Designing a minibinder against large ribosomal subunit protein uL6

Target sequence: MSRIGKLAIKIPDKVKVTAQPGLVNVEGPKGKVAQKLDREMKVTVENGQVRVDRPNDSRRSRELHGLTRTLVANMIHGVTQGFSRSLDIAGVGYKAELKGKEIHLALGFSHPVVYPLPEGVTAEYDAKGNRLTVKGADKHRIGLVAAEIRKLRPPEPYKGKGIKYAEETIRRKQGKTGAA

Starting binder: SELERLFFELQKAMLKLEEAVRRFFREYGGDDPEAQRLLRRIERAFERIAEAVRQEYRRLKREEEEEEQ

Co-folded model of the target and the binder:
Amino acid sequence: MSRIGKLAIKIPDKVKVTAQPGLVNVEGPKGKVAQKLDREMKVTVENGQVRVDRPNDSRRSRELHGLTRTLVANMIHGVTQGFSRSLDIAGVGYKAELKGKEIHLALGFSHPVVYPLPEGVTAEYDAKGNRLTVKGADKHRIGLVAAEIRKLRPPEPYKGKGIKYAEETIRRKQGKTGAA
Amino acid sequence: SELERLFFELQKAMLKLEEAVRRFFREYGGDDPEAQRLLRRIERAFERIAEAVRQEYRRLKREEEEEEQ
């Protein structure tokens, strides 16, 4: 019947999963993450595996079950392999510099912008390619950090100046009636 | 930490204000020399405020680290 119970998530070596009603903790080589879960989803840890069970077969329950399994799998992946997002910084005078646990950004304002990296997040900057990469075990946190940095100077449509995701394609516009 | 979050939120508010001021002067000041002079004074004030905020943040971070020892 339900394949969900048959799709237990294996716990890799060096990973510890601890489950409580409404909360799961995962620890591994790349860090520790915690996630609040819907209390209707029962998470159990047995024989080196994580199993997520739903209370019924309703549409809502099935959707939450799939989400919960994905969240747990991402937590395990994050603490073993890690997550990262890369940002490309384009524009004359735009750049980044890493100073300890902070990213210092020159983005055309009257002063530099300082982004303090939250716990569990590290960054790398390739000055030749103007590529900033944020890394960590928590996929959601990495996404939030990358989004916050991008929002400081989103890409503008004419010259492509700004901060974009590395995989993002920015459609550039020529001036509507021509350039002056 | 809460200190880091508040520091970044404060910076974001200042950046939004700077953009709004620059837009105002671009749209209504144009090439007027008096408007441009006033804009530069305002931008220098932003720089001074940003520096003061960074200095206070550094001080508070040092205190936070000392209390953790």

Every structure and binding outcome here comes from computation rather than experiment.

The first trial puts threonine in place of the binder's Phe8 and arginine in place of its Gln11, both on helix 1. Phe8 rests against the target's Tyr115, Glu148 and Leu152, while Gln11 hydrogen-bonds to the target's Val114 backbone. How does affinity compare with that of the template, the best design so far and currently the starting binder?

Predicted affinity falls sharply, and no reliable bound arrangement emerges. Losing an aromatic ring and disturbing a backbone hydrogen bond could each contribute.

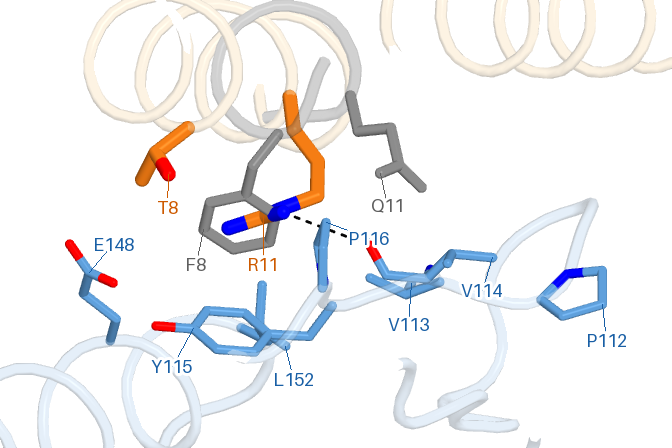
Arg11 and Thr8 near the target's Val114, Tyr115, Glu148 and Leu152, with old side chains gray, new ones orange and target residues blue. These views use one predicted model apiece and draw its polar contacts as dashes; some don't hold up in repeat predictions, and the text doesn't count them.

The next trial has leucine in place of Phe7, which lies against the target's Val114 and Pro116, and glutamine in place of Glu47, a helix 2 residue grazing the target's Ser110 and His111. Will this variant bind worse?

Yes, it is predicted to bind far worse. Gln47 hydrogen-bonds to the target's Ser110 backbone and binder Glu43 meets that serine, but Leu7 makes no lasting contact. Leucine probably lacks the ring's reach.

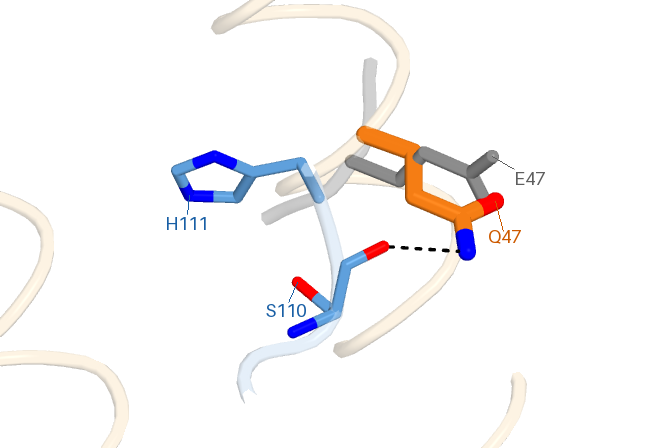
Gln47 beside the target's Ser110 and His111.

Take phenylalanine in place of Leu15, leucine in place of Glu43 and tryptophan in place of Ala50. On the target, Leu15 touches Phe109 and Val113, Glu43 brushes Ser110, and Ala50 meets His111. Does the variant retain, exceed or fall short of the template's binding?

It falls far short in the prediction, with no dependable placement. Large rings at 15 and 50 may crowd snug sites, though neither is tested alone.

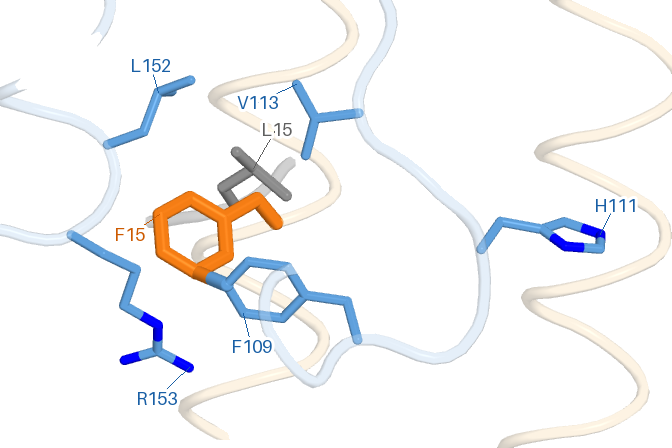
Phe15 near the target's Phe109 and Val113.

Now isoleucine stands in place of Glu4, which touches the target's Pro116, and glutamine in place of Glu19, which touches the target's Phe109 and forms a salt bridge with its Arg153. Is this a gain-of-binding variant?

No, the computed loss is large. Both new residues keep the packing contacts, but neutral Gln19 cannot form the salt bridge. That suggests the negative charge matters, although Ile4 may share responsibility.

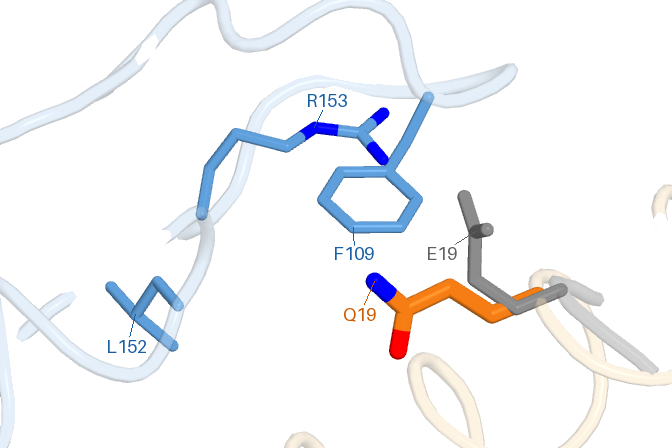
Gln19 near the target's Phe109 and Arg153.

What is the binding verdict on threonine in place of Phe8, isoleucine in place of Leu15 and aspartate in place of Glu19? On the target, Phe8 covers Tyr115, Glu148 and Leu152, Leu15 meets Phe109 and Val113, and Glu19 meets Phe109 and Arg153.

Unfavorable: predicted binding is weaker. Ile15 and Asp19 preserve their contacts, whereas Thr8 only skims the target's Pro116, making the missing ring the likeliest cost. New polar links from binder Lys12, Glu18 and Glu43 to target Glu148, His111 and Ser110, respectively, do not compensate. Since this variant docks with Thr8, Arg11 may have deepened the first trial's loss.

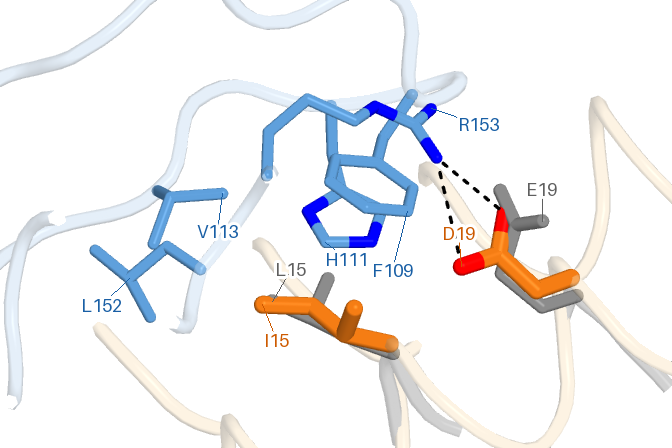
Ile15 and Asp19 near the target's Phe109, Val113 and Arg153.

On helix 2, Glu47 lightly touches the target's Ser110 and His111, and Tyr57 its Glu102 and Pro116. What happens to affinity with proline in place of Glu47 and tryptophan in place of Tyr57?

Modelled affinity drops steeply. Both newcomers make firmer contact, Pro47 with the target's Ser110 and Trp57 with its Glu102 and Pro116, but binder Arg22 loses its hydrogen bond to the target's Gly108 backbone. Proline cannot donate a helical hydrogen bond and may distort the binder.

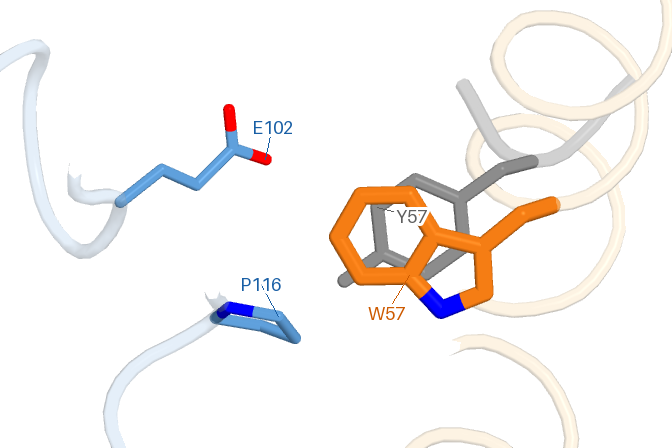
Trp57 beside the target's Glu102 and Pro116.

Consider asparagine in place of Phe8, methionine in place of Glu18 and aspartate in place of Glu47. Phe8 occupies the target's Tyr115 and Leu152 patch, and Glu47 skirts its Ser110. Glu18 lies against the target's Phe109 and hydrogen-bonds to both the side chain and backbone of its Ser110. Is binding going to be worse?

Yes, much worse by prediction, and the complex is left unresolved. Asparagine is small and polar for that patch, while methionine is a poor hydrogen-bond partner, so two attachment points probably weaken together.

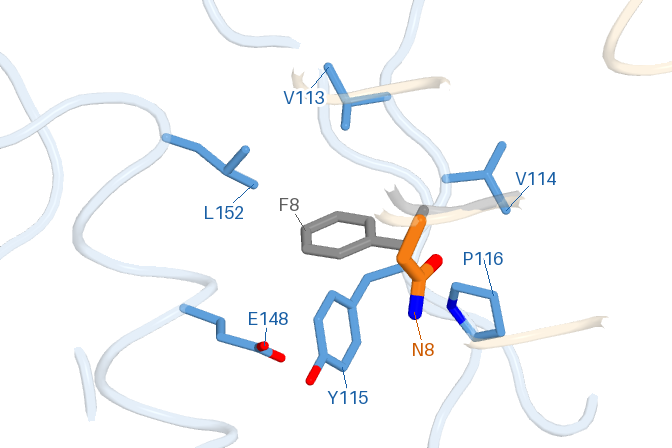
Asn8 near the target's Tyr115, Glu148 and Leu152, with the variant laid onto the template's pose.

Does a variant with asparagine in place of Ala50 and histidine in place of Tyr57 match, beat or trail the template? Ala50 sits against the target's His111, while Tyr57 just reaches its Glu102 and Pro116.

It is predicted to trail badly, and its position on the target is uncertain. Like tryptophan earlier, asparagine may be too large at 50, and it favors helices less than alanine does. His57's share is unknown.

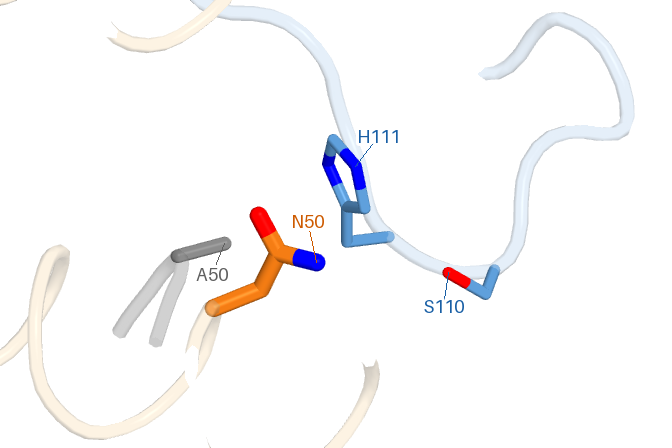
Asn50 near the target's Ser110 and His111.

This trial has glutamine in place of Glu18, arginine in place of Glu19 and glutamine in place of Glu43. On the target, Glu18 hydrogen-bonds to Ser110, Glu19 pairs with Arg153, and Glu43 grazes Ser110. Should this count as a gain in binding?

No, it is a large predicted loss, without a credible docked structure. Arg19 would face the target's Arg153 with binder Arg22 already nearby, plausibly turning attraction into repulsion.

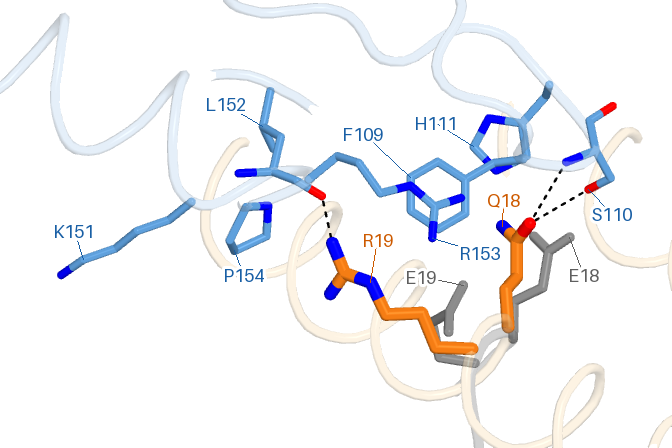
Gln18 and Arg19 near the target's Phe109, Ser110 and Arg153.

What is the verdict on tyrosine in place of Glu4, methionine in place of Phe7 and asparagine in place of Glu18? Glu4 and Phe7 share the target's Pro116, Phe7 also touches its Val114, and Glu18 holds its Ser110.

Strongly unfavorable in the calculation, which settles on no clear binding mode. Methionine lacks the flat ring, and asparagine may be too short for Glu18's hydrogen bonds, but the effects cannot be separated.

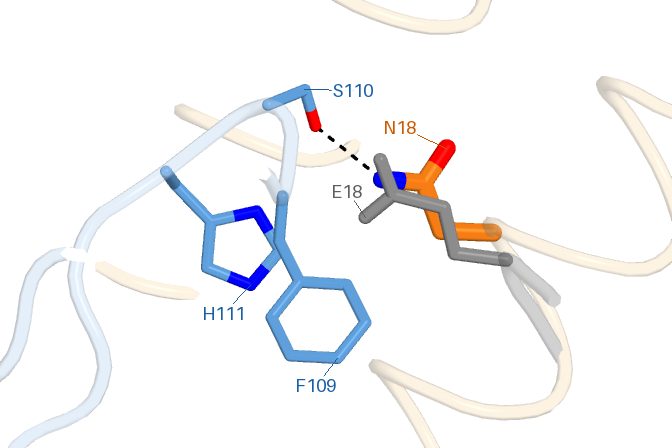
Asn18 near the target's Phe109, Ser110 and His111.

Phe7, Phe8 and Leu15 form a nonpolar face along helix 1, covering target residues that include Phe109, Val113, Tyr115 and Pro116. How does affinity respond to valine in place of Phe7, threonine in place of Phe8 and asparagine in place of Leu15?

Expected affinity decreases greatly, and no trustworthy complex forms. Two side chains shrink markedly and the other turns polar, probably leaving too little hydrophobic surface to bury.

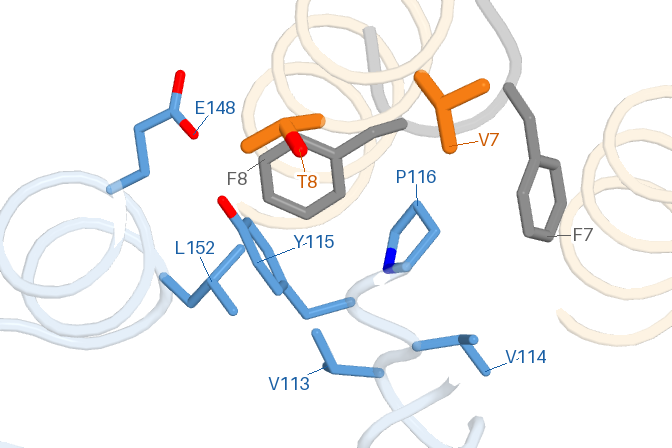
Thr8 and Val7 near the target's Val114, Tyr115, Pro116 and Leu152.

Next come leucine in place of Phe8, proline in place of Leu15 and glycine in place of Glu18. The originals contact the target around Tyr115, Val113 and Ser110, respectively. Will the variant bind worse?

Yes, far worse in the model, with its docking undetermined. Proline and glycine both tend to destabilize helices, and glycine has no side chain for hydrogen bonding, so this says little about Leu8 itself.

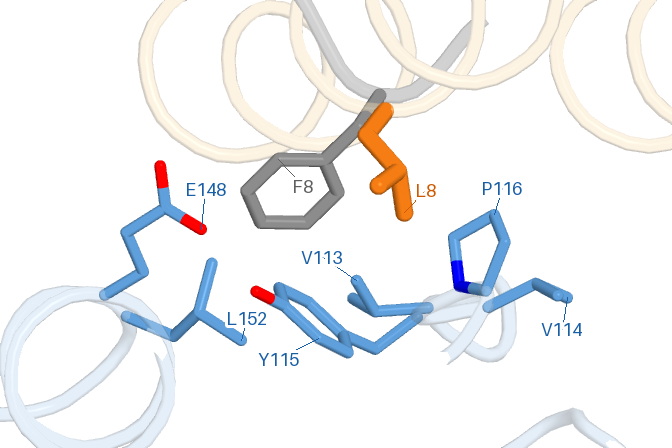
Leu8 near the target's Tyr115, Glu148 and Leu152, with the variant laid onto the template's pose.

Take tryptophan in place of Phe8, which touches the target's Tyr115, Glu148 and Leu152, and valine in place of Leu15, which touches its Phe109 and Val113. Is the template's binding retained, exceeded or diminished?

The prediction is that it is exceeded, and both substitutions enter the template. Trp8 keeps phenylalanine's partners and extends to the target's Val113, which Val15 gives up while staying on Phe109. Binder Glu43 gains a backbone hydrogen bond with the target's Ser110. The broader ring probably fills the patch better, perhaps helped by its smaller neighbor.

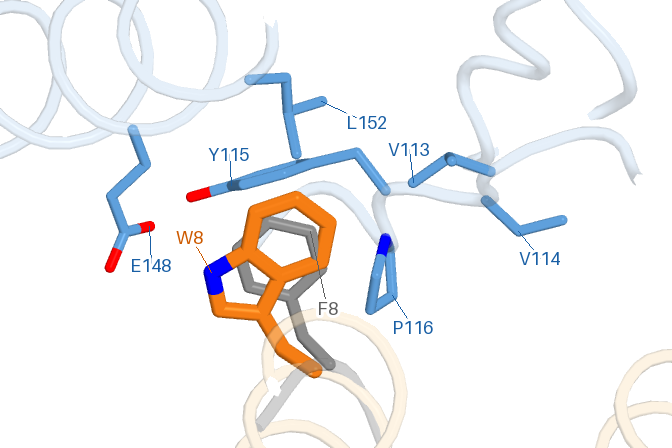
Trp8 among the target's Val113, Tyr115, Glu148 and Leu152.

The new template receives leucine in place of Phe7, glutamine in place of Glu18 and aspartate in place of Glu19. On the target, Phe7 touches Val114 and Pro116, Glu18 hydrogen-bonds to Ser110, and Glu19 meets Phe109 and Arg153. Does this variant gain binding?

No, predicted binding weakens greatly. Gln18 keeps its hydrogen bonds and adds one to the target's His111, and Asp19 keeps the salt bridge. However, Leu7 loses the target's Val114, Asp19 its Phe109, and binder Arg54 its Pro112. Reduced packing is the likely cost, echoing the earlier Leu7 trial.

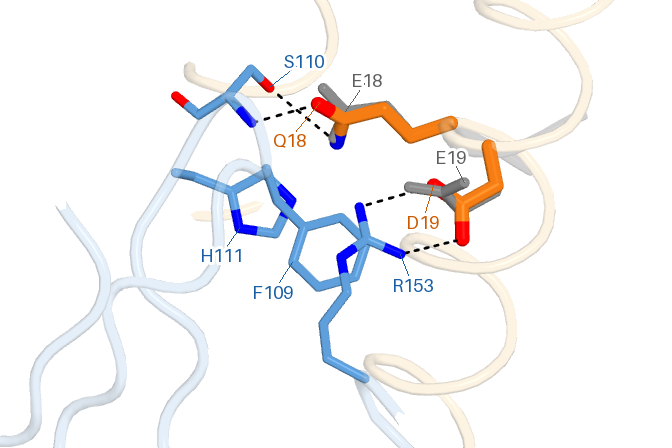
Gln18 and Asp19 near the target's Phe109, Ser110, His111 and Arg153.

What is the verdict on phenylalanine in place of Trp8, lysine in place of Arg22 and glutamine in place of Arg54? On the target, Trp8 spans Val113, Tyr115, Glu148 and Leu152, Arg22 hydrogen-bonds to the Gly108 backbone near Arg153, and Arg54 lies across Pro112 and Val114.

Unfavorable: modelled binding is weaker. Lys22 keeps the hydrogen bond and avoids the close like charge, but Phe8 loses the target's Val113, Gln54 only brushes its partners, and binder Glu43's hydrogen bond disappears. This fits a preference for large side chains at 8 and 54 without isolating either.

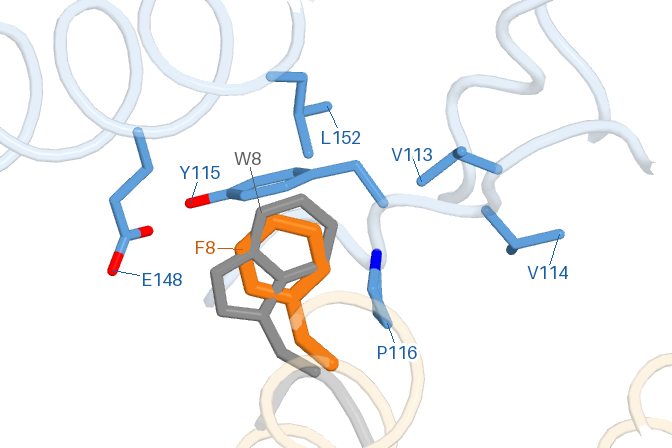
Phe8 near the target's Val113, Tyr115, Glu148 and Leu152.

On helix 2, Phe46 and Glu47 both graze the target's Ser110 and His111, and Arg54 rests on its Pro112 and Val114. What is the effect on affinity of isoleucine in place of Phe46, lysine in place of Glu47 and tyrosine in place of Arg54?

Predicted affinity increases, and all three substitutions are kept. Tyr54 lies against the target's Glu102, His104 and Val114 and hydrogen-bonds to Glu102. Lys47 settles against the target's Ser110, Ile46 stays marginal, and binder Val15 now reaches the target's Val113. Tyrosine's ring and hydroxyl seem suited to this partly polar strand surface, though the credit may be shared.

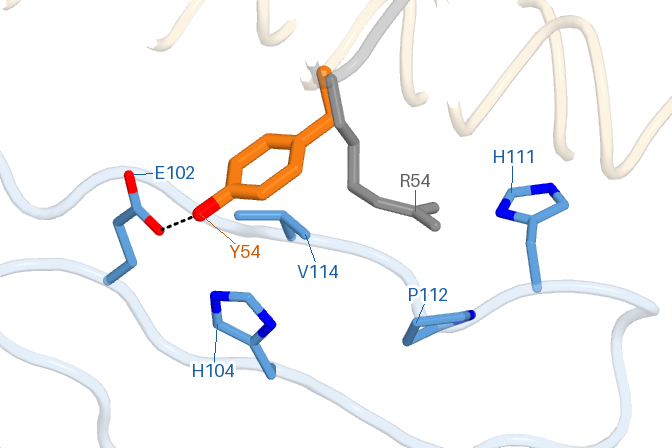
Tyr54 beside the target's Glu102, His104 and Val114.

The best design overall carries Trp8, Val15, Ile46, Lys47 and Tyr54. It has a confidently modelled interface and is predicted to bind better than the starting binder.

Final binder: SELERLFWELQKAMVKLEEAVRRFFREYGGDDPEAQRLLRRIERAIKRIAEAVYQEYRRLKREEEEEEQ

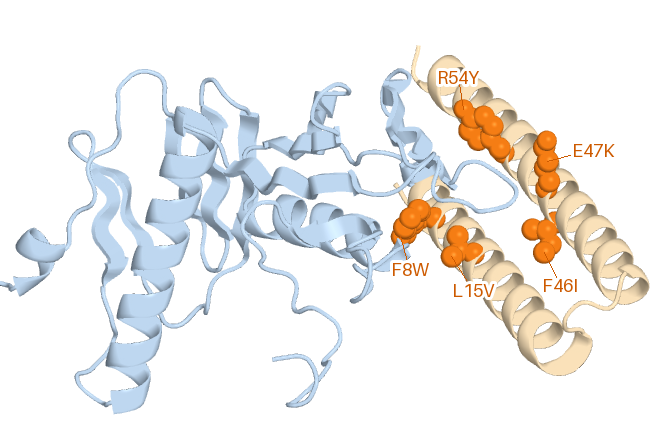
The whole final complex, with the target pale blue, the binder pale orange and side chains that differ from the start as orange spheres.

The predictions favor a binder that covers the target's Val113 to Pro116 strand and neighboring Leu152 with aromatic rings: phenylalanine at binder position 7 and tryptophan at 8. They also favor a modest aliphatic residue at 15 against the target's Phe109, alanine at 50 against its His111, and tyrosine at 54 by its Glu102 and His104. Around this core, the preferred design keeps Gln11, Glu18 and Arg22 hydrogen-bonded to the target's backbone, with Glu19 and Arg58 paired to the target's Arg153 and Glu102, respectively.

The same predictions argue against smaller side chains at 7 and 8, larger ones at 50, loss of the negative charge at 19, and proline or glycine within the helices. Because substitutions always came in groups, these preferences are inferences, but added hydrogen bonds repeatedly fail to offset lost packing in the computed outcomes.